Designing a minibinder against a DUF302 protein

The binder covered a patch of two helices, the loop between them and a nearby stretch of strand on a DUF302 domain-containing protein from Actinomycetes. This surface mixed acidic and other polar side chains with a few exposed hydrophobic ones.

Target sequence: MAATDIDVTDYTAQRFVIPADAPFADLRQRYEEAVPPADLSAFVDLANRGGKWEDVLTLTDTEAPYGFLNYGAVVAQPVMGVAGDAAPCVTYLMGNHTIAQRMFHHNPLALAYAPLRTAIAADSDDGPARFSIEQPSKAFASFDNDRIAAVGVELDRKVATLLDHLRLPVPPELTA

Starting 76-residue minibinder: MSWREKYREMFRELAERFERMMAAAEEEAGDDAEELQKVENYRYAVGMQEMQFAMSDTEIQHKAIVEQLERALASL

Here is the predicted structure of the unmutated complex.
Amino acid sequence: MAATDIDVTDYTAQRFVIPADAPFADLRQRYEEAVPPADLSAFVDLANRGGKWEDVLTLTDTEAPYGFLNYGAVVAQPVMGVAGDAAPCVTYLMGNHTIAQRMFHHNPLALAYAPLRTAIAADSDDGPARFSIEQPSKAFASFDNDRIAAVGVELDRKVATLLDHLRLPVPPELTA
Amino acid sequence: MSWREKYREMFRELAERFERMMAAAEEEAGDDAEELQKVENYRYAVGMQEMQFAMSDTEIQHKAIVEQLERALASL
């Protein structure tokens, strides 16, 4: 294939919508306790001081109790409320750069799918919330690289552990 | 004072102190490209933390982000 050709890959994604026995605010709080904000200044400080990769690993293990950090969130309600849509919703970029590095090393474009996209939403503030995530291993298997695919399966397992901690039903596909 | 007001005020004060230190470091660096890049790296990281703080809506996240900025200042 010539270097200027567009490389097209088809793959099957699987999206979970997982019910919670809790309202939006309660599930959001559980999630944000388990997935703390990434401390980007600490990682930049390591880099500026000539830190080693092992220092990055140690810092990340300290900060991410379930292996995931929150790299950003988008809260829908202020803007969607202008259209008259009152349903609460927040989306997140959930990831771990030390896990991502093991894919990045083989193909940096794997980071189009890392960090993972997650969402919490409900039909109303008082009704039950739902958690949504696509199965990580589906996208990562599409890179035709056994090492990237193996990290994708590892991420399925870590998502399962996180869901269990949040007291959410765990899709059996994440532990298959 | 509410936890929202508490952490908003703490964050504002820390972010102002951080920028004063960055401005001083930038002036001291002059045209030393390596030192200027370190200042830029720090400004990028704190800029992301400012966005995370603005988008967060829980005491746990506000507290965590304030503590991150406190540690960043202490390391300078």
């Amino acid at each position: 294939m010539a270097a200027t050709d567009i490389d097209v890959t088809d793959y099957t994604a699987q999206r979970f919508v997982i019910p919670a026995d809790a309202p939006f605010a309660d599930l959001r709080q559980r999630y944000e306790e388990a997935v703390p904000p990434a401390d980007l200044s600490a990682f930049v400080d390591l880099a500026n001081r000539g830190g080693k990769w092992e220092d990055v690993l140690t810092l990340t293990d300290t900060e991410a109790p379930y292996g995931f950090l929150n790299y950003g969130a988008v809260v829908a309600q202020p803007v969607m409320g202008v259209a008259g849509d009152a349903a609460p919703c927040v989306t997140y970029l959930m990831g771990n750069h030390t896990i991502a590095q093991r894919m990045f090393h083989h193909n940096p474009l794997a980071l189009a799918y890392a960090p993972l996209r997650t969402a919490i939403a409900a039909d109303s503030d008082d009704g039950p919330a739902r958690f949504s995530i696509e199965q990580p291993s589906k996208a990562f298997a599409s890179f035709d690289n056994d090492r990237i695919a193996a990290v994708g399966v590892e991420l399925d397992r870590k998502v399962a552990t996180l869901l269990d901690h949040l007291r959410l039903p765990v899709p059996p596909e994440l532990t298959a | 004072m509410s936890w929202r007001e508490k952490y908003r005020e703490m964050f504002r004060e820390l972010a102002e102190r951080f920028e004063r230190m960055m401005a001083a470091a930038e002036e001291e660096a002059g045209d030393d490209a390596e030192e200027l890049q370190k200042v830029e790296n720090y400004r990028y990281a704190v800029g992301m933390q400012e966005m995370q703080f603005a988008m967060s809506d829980t005491e746990i996240q506000h507290k965590a982000i304030v503590e991150q900025l406190e540690r960043a200042l202490a390391s300078l």

The binder's second helix ran along the target helix carrying L40, S41, V44, D45 and N48, then reached the strand around N70. Its third helix lay across target E32, P37 and D39. In each round a script made one mutation in the current lead, the best design so far. All structures and binding effects described here came from computation rather than experiment.

Round 1 tried Q68R in the binder's third helix, where the glutamine hydrogen-bonded to the backbone of target P37 and rested against D39. Predicted binding weakened sharply relative to the current lead, still the starting design. The variant could not be placed reliably on the target. An arginine near an aspartate looked attractive, but it may have been too long to preserve the backbone bond.

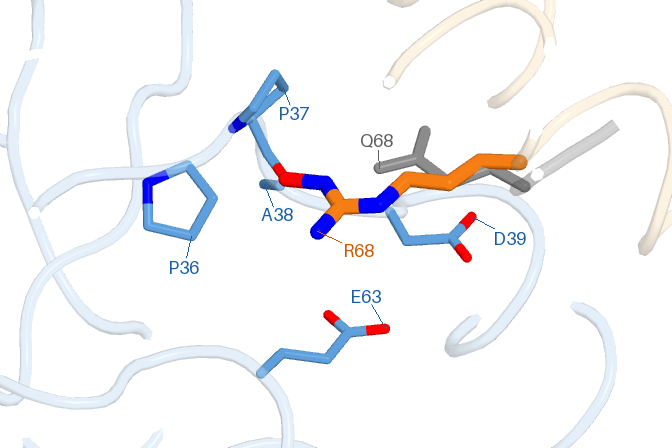
Q68R near target P37, A38 and D39, with the old side chain in gray, the new one in orange and target residues in blue. Here and below, any dashes link polar atoms that lie close in one sampled model; the text goes by what most predictions agree on, which may be fewer bonds.

Round 2 introduced N41P into the second helix, replacing an asparagine that hydrogen-bonded to target N48. The variant was predicted to be a far worse binder than the current lead. No trustworthy arrangement of the complex emerged. Proline has neither the side-chain amide nor a backbone NH, so it probably both removed the contact and disturbed the helix.

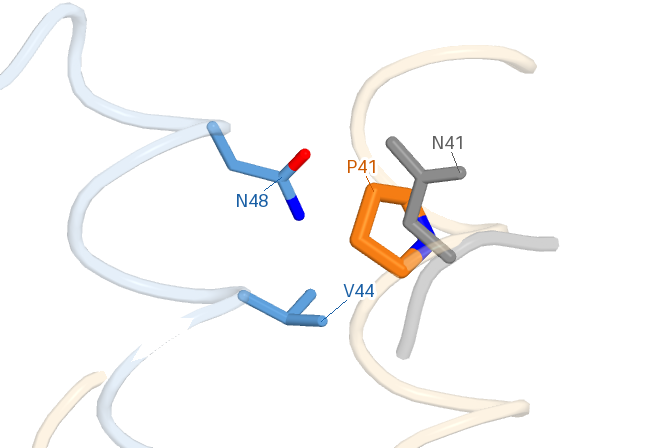
N41P laid onto the earlier design's pose, beside target V44 and N48.

Round 3 tested Q49Y, at a second-helix glutamine hydrogen-bonded to target D39 and S41. In the model, this variant bound much less strongly. Its position on the target was uncertain, but a rigid aromatic ring was plausibly a poor substitute for a flexible amide between those small polar groups.

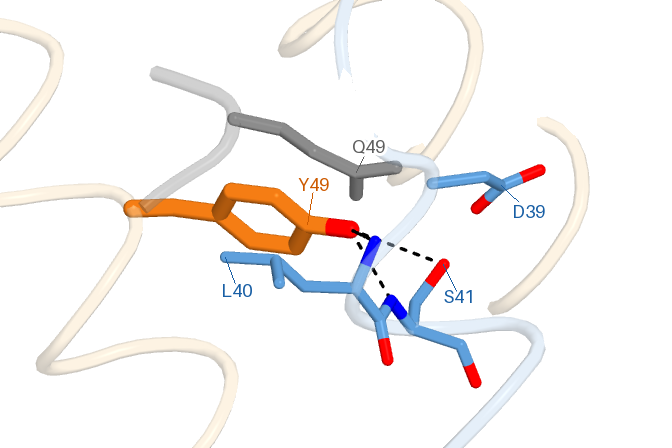
Q49Y with target D39, L40 and S41.

Round 4 made I65N in the third helix, where the isoleucine sat against target P37. Introducing it lowered the predicted affinity and left the binding mode unresolved. A proline ring offers a nonpolar face, and asparagine probably shed water there with little in return.

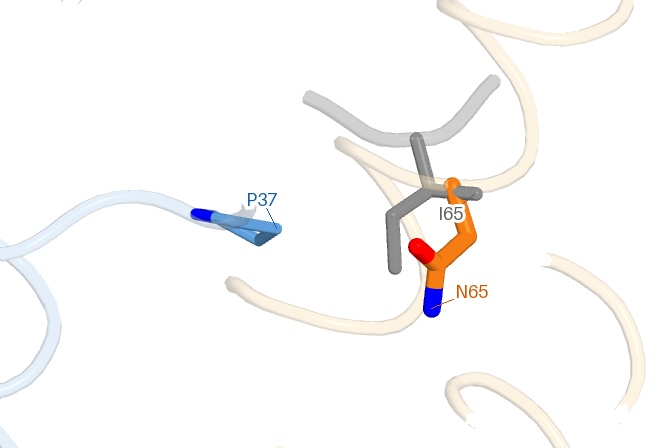
I65N next to target P37.

Round 5 brought A45V to the second helix, at an alanine nestled among target L40, S41 and V44. The mutation was expected to weaken the complex greatly. There was no dependable structure to inspect, though the likely explanation was that even valine's extra methyl groups kept the helices from approaching closely.

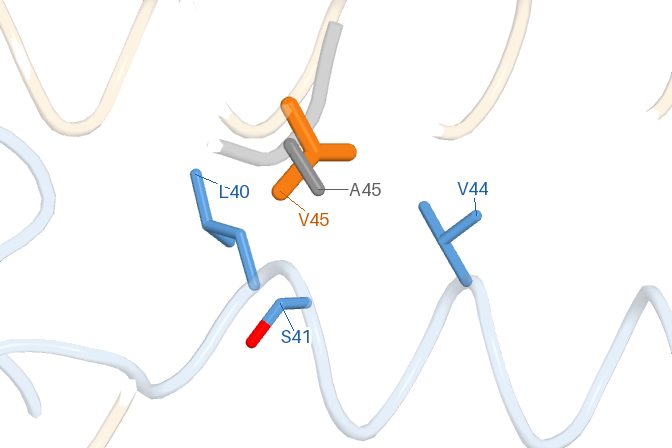
A45V among target L40, S41 and V44.

Round 6 returned to binder Q49, the hydrogen-bond partner of target D39 and S41, with Q49S. Computed binding fell relative to the current lead. The serine kept no consistent contact with the target, presumably because it was too short. Together with the larger loss for tyrosine, this suggested that the site needed reach without bulk.

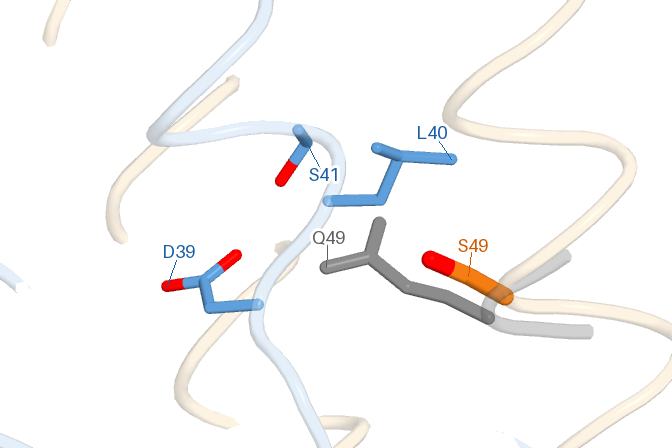
Q49S with target D39, L40 and S41.

Round 7 tried Q68E, again replacing the binder glutamine that met the target's P37 backbone and D39. The variant was modelled as a far worse binder, with no well-defined placement. Glutamate has glutamine's shape but cannot donate a hydrogen bond to a backbone carbonyl, and its charge may have repelled D39. Since arginine had also fared badly, a neutral donor of this length seemed the best fit.

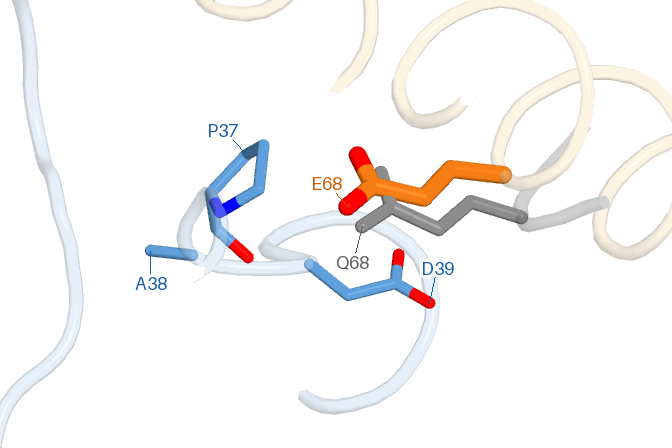
Q68E beside target P37, A38 and D39.

Round 8 tested M48I in the second helix, where the methionine leaned on target L40. The variant was predicted to bind about as strongly as the current lead, and was not kept. Isoleucine still covered L40, suggesting that either hydrophobic shape would serve. Binder Q52 lost its hydrogen bond to the backbone of target N70, with no evident net cost.

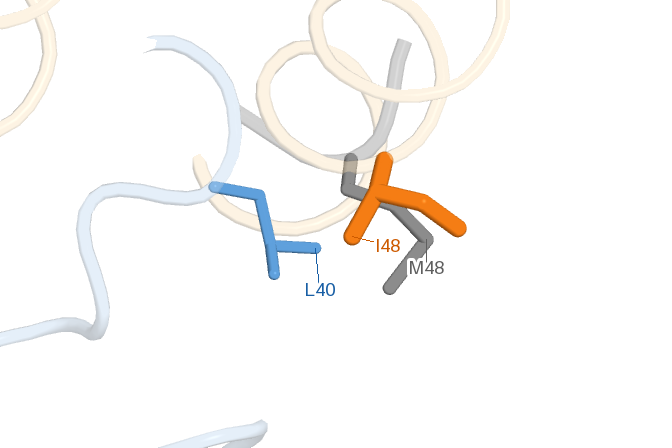
M48I next to target L40.

Round 9 made A45Y, at the binder alanine surrounded by target L40, S41 and V44. Introducing it lowered the computed affinity steeply, and the complex could not be modelled with confidence. As with valine, crowding was the simplest inference, since a large ring would need much more room than a methyl group.

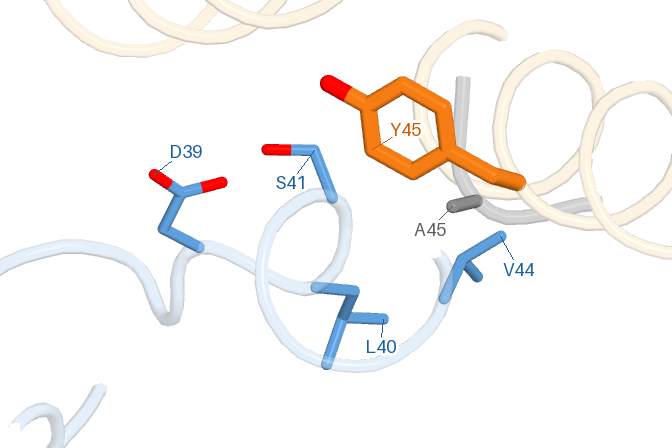
A45Y with target D39, L40, S41 and V44.

Round 10 introduced A72F into the third helix, where the alanine only grazed target S41. The mutation was expected to strengthen the complex greatly, and the variant became the current lead. The phenylalanine lay against target S41 and D45, probably filling space that alanine had left open. Even polar residues offer carbon atoms for a ring to cover. Binder Q49 lost its hydrogen bond to target D39, but the new packing apparently outweighed that.

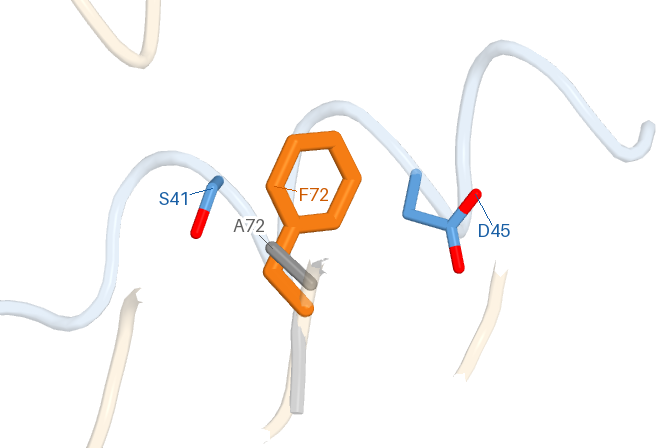
A72F beside target S41 and D45.

Round 11 added Q61M to the A72F design. In that structure, this third-helix glutamine lay against target E32 and hydrogen-bonded to both E32 and N70. Predicted binding improved relative to the current lead, and the mutation was carried forward. The methionine settled against target P37. Burying more of that nonpolar ring was probably worth more than hydrogen bonds for which water could compete, a reading consistent with I65N.

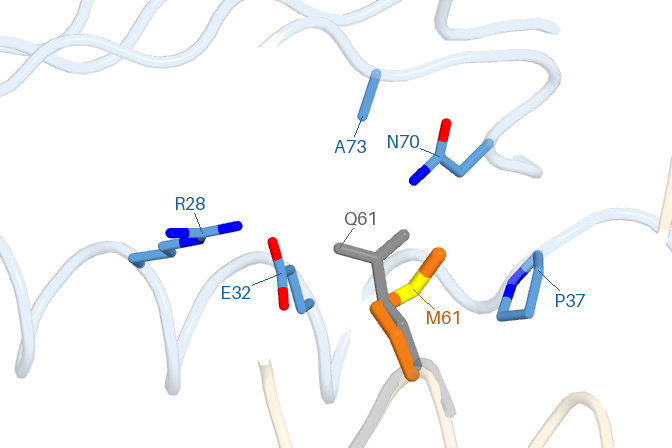
Q61M with target R28, E32, P37, N70 and A73.

Round 12 tried A45R on the design carrying A72F and Q61M, whose A45 still sat among target L40, S41 and V44. The variant was a far worse binder by prediction, and had no convincing docked arrangement. Branched, aromatic and now flexible charged replacements had all been very costly, pointing to size as their shared problem.

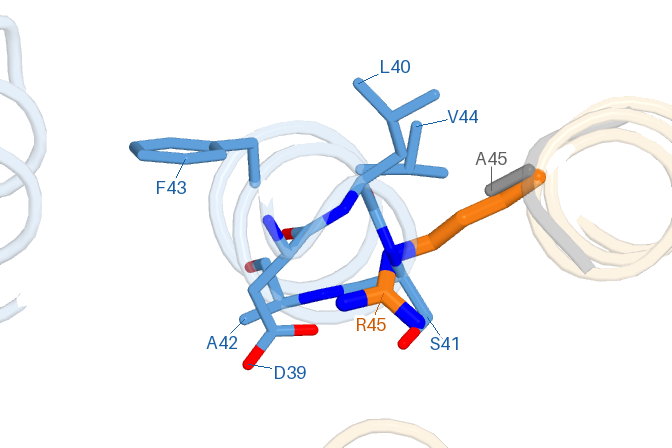
A45R laid onto the earlier design's pose, with target residues D39 through V44.

Round 13 tested M55Q near the end of the second helix, where the methionine touched target V74. The model suggested that the variant bound about as strongly, so the current lead stayed. The glutamine only brushed target G72, A73 and V75, implying that hydrophobic packing at this edge contributed little.

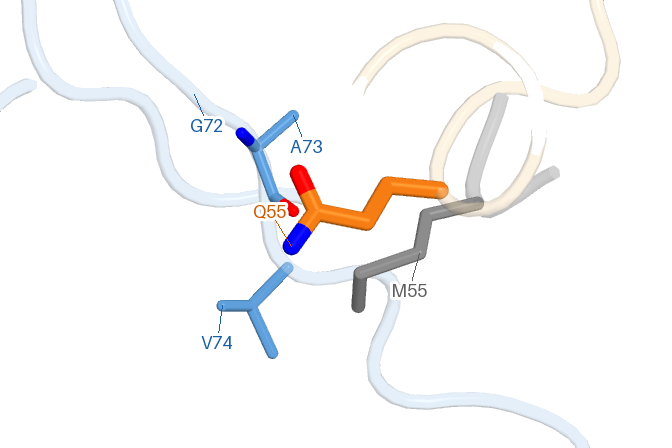
M55Q beside target G72, A73 and V74.

Round 14 made F11L in the binder's first helix, at a phenylalanine with no persistent target contact. Introducing it raised the predicted affinity, and it joined A72F and Q61M in the current lead. The leucine did not engage the target either. However, binder Y44 and Q49 now pressed against target L40, and Q49 gained a hydrogen bond to the backbone of target S41. The smaller side chain may have let the second helix settle differently, although the contacts did not establish how.

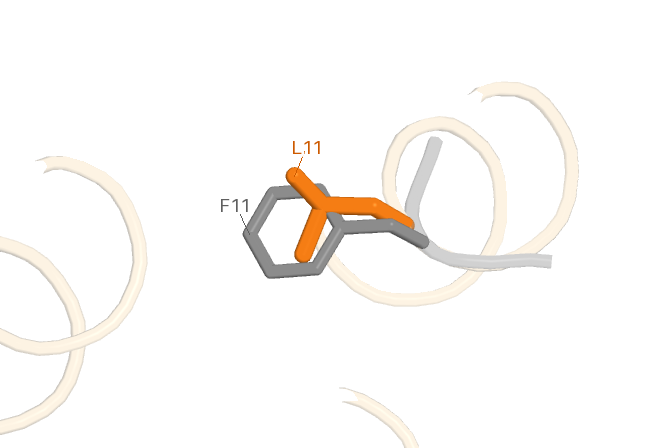
F11L in the binder, with no target residue close enough to be drawn.

Round 15 tried Y42R in the second helix. The tyrosine lay across target V44, D45 and N48 and hydrogen-bonded to D45. The mutation was expected to weaken the complex severely, and was not kept. The arginine merely skimmed V44 and N48, forming no salt bridge with D45. Elsewhere, binder Y44 came off target L40, and the hydrogen bonds from binder Q52 to target N70 and from the binder's S75 backbone to target R49 disappeared. The ring had probably helped to seat the wider interface.

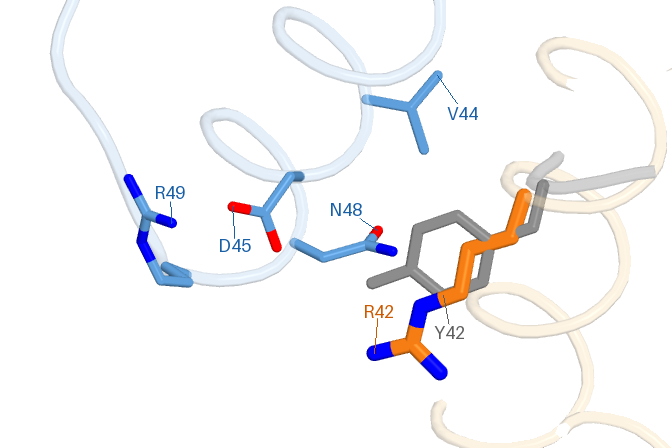
Y42R with target V44, D45, N48 and R49.

The best design overall carried F11L, Q61M and A72F. It was predicted to bind far better than the starting design, and its interface was modelled with confidence.

Final sequence: MSWREKYREMLRELAERFERMMAAAEEEAGDDAEELQKVENYRYAVGMQEMQFAMSDTEIMHKAIVEQLERFLASL

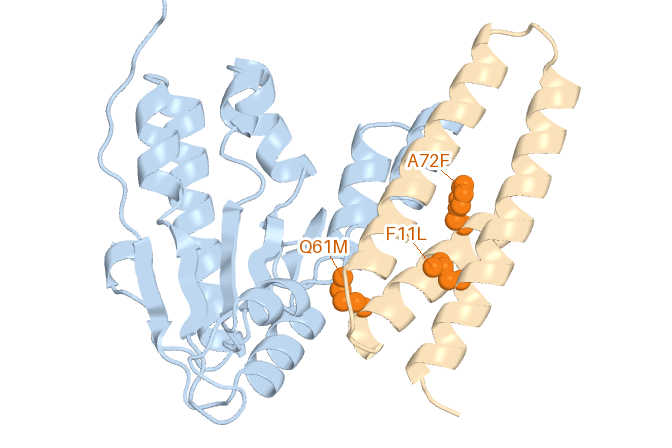
The final complex, with the target in pale blue, the binder in pale orange and the side chains changed by F11L, Q61M and A72F as orange spheres.

Along the target helix from L40 to N48, the predictions favored a close fit, with a tiny alanine at binder position 45 and aromatic rings at 42 and 72. Over target P37 they favored hydrophobic side chains, methionine at binder position 61 and isoleucine at 65. Around target D39 they preferred neutral glutamines at binder positions 49 and 68, able to hydrogen-bond to the nearby backbone. Binder position 48 accepted methionine or isoleucine, position 55 tolerated glutamine, and leucine was preferred to phenylalanine at 11, away from the interface.

The binder changes to avoid, by these predictions, were added bulk at 45, proline in place of the hydrogen-bonding asparagine at 41, a polar residue at 65, and a much shorter or bulkier one at 49. Charged replacements at 42, 45 and 68 all fared badly, so despite the target's acidic residues, shape and hydrogen-bond geometry appeared to matter more at these sites than added positive charge.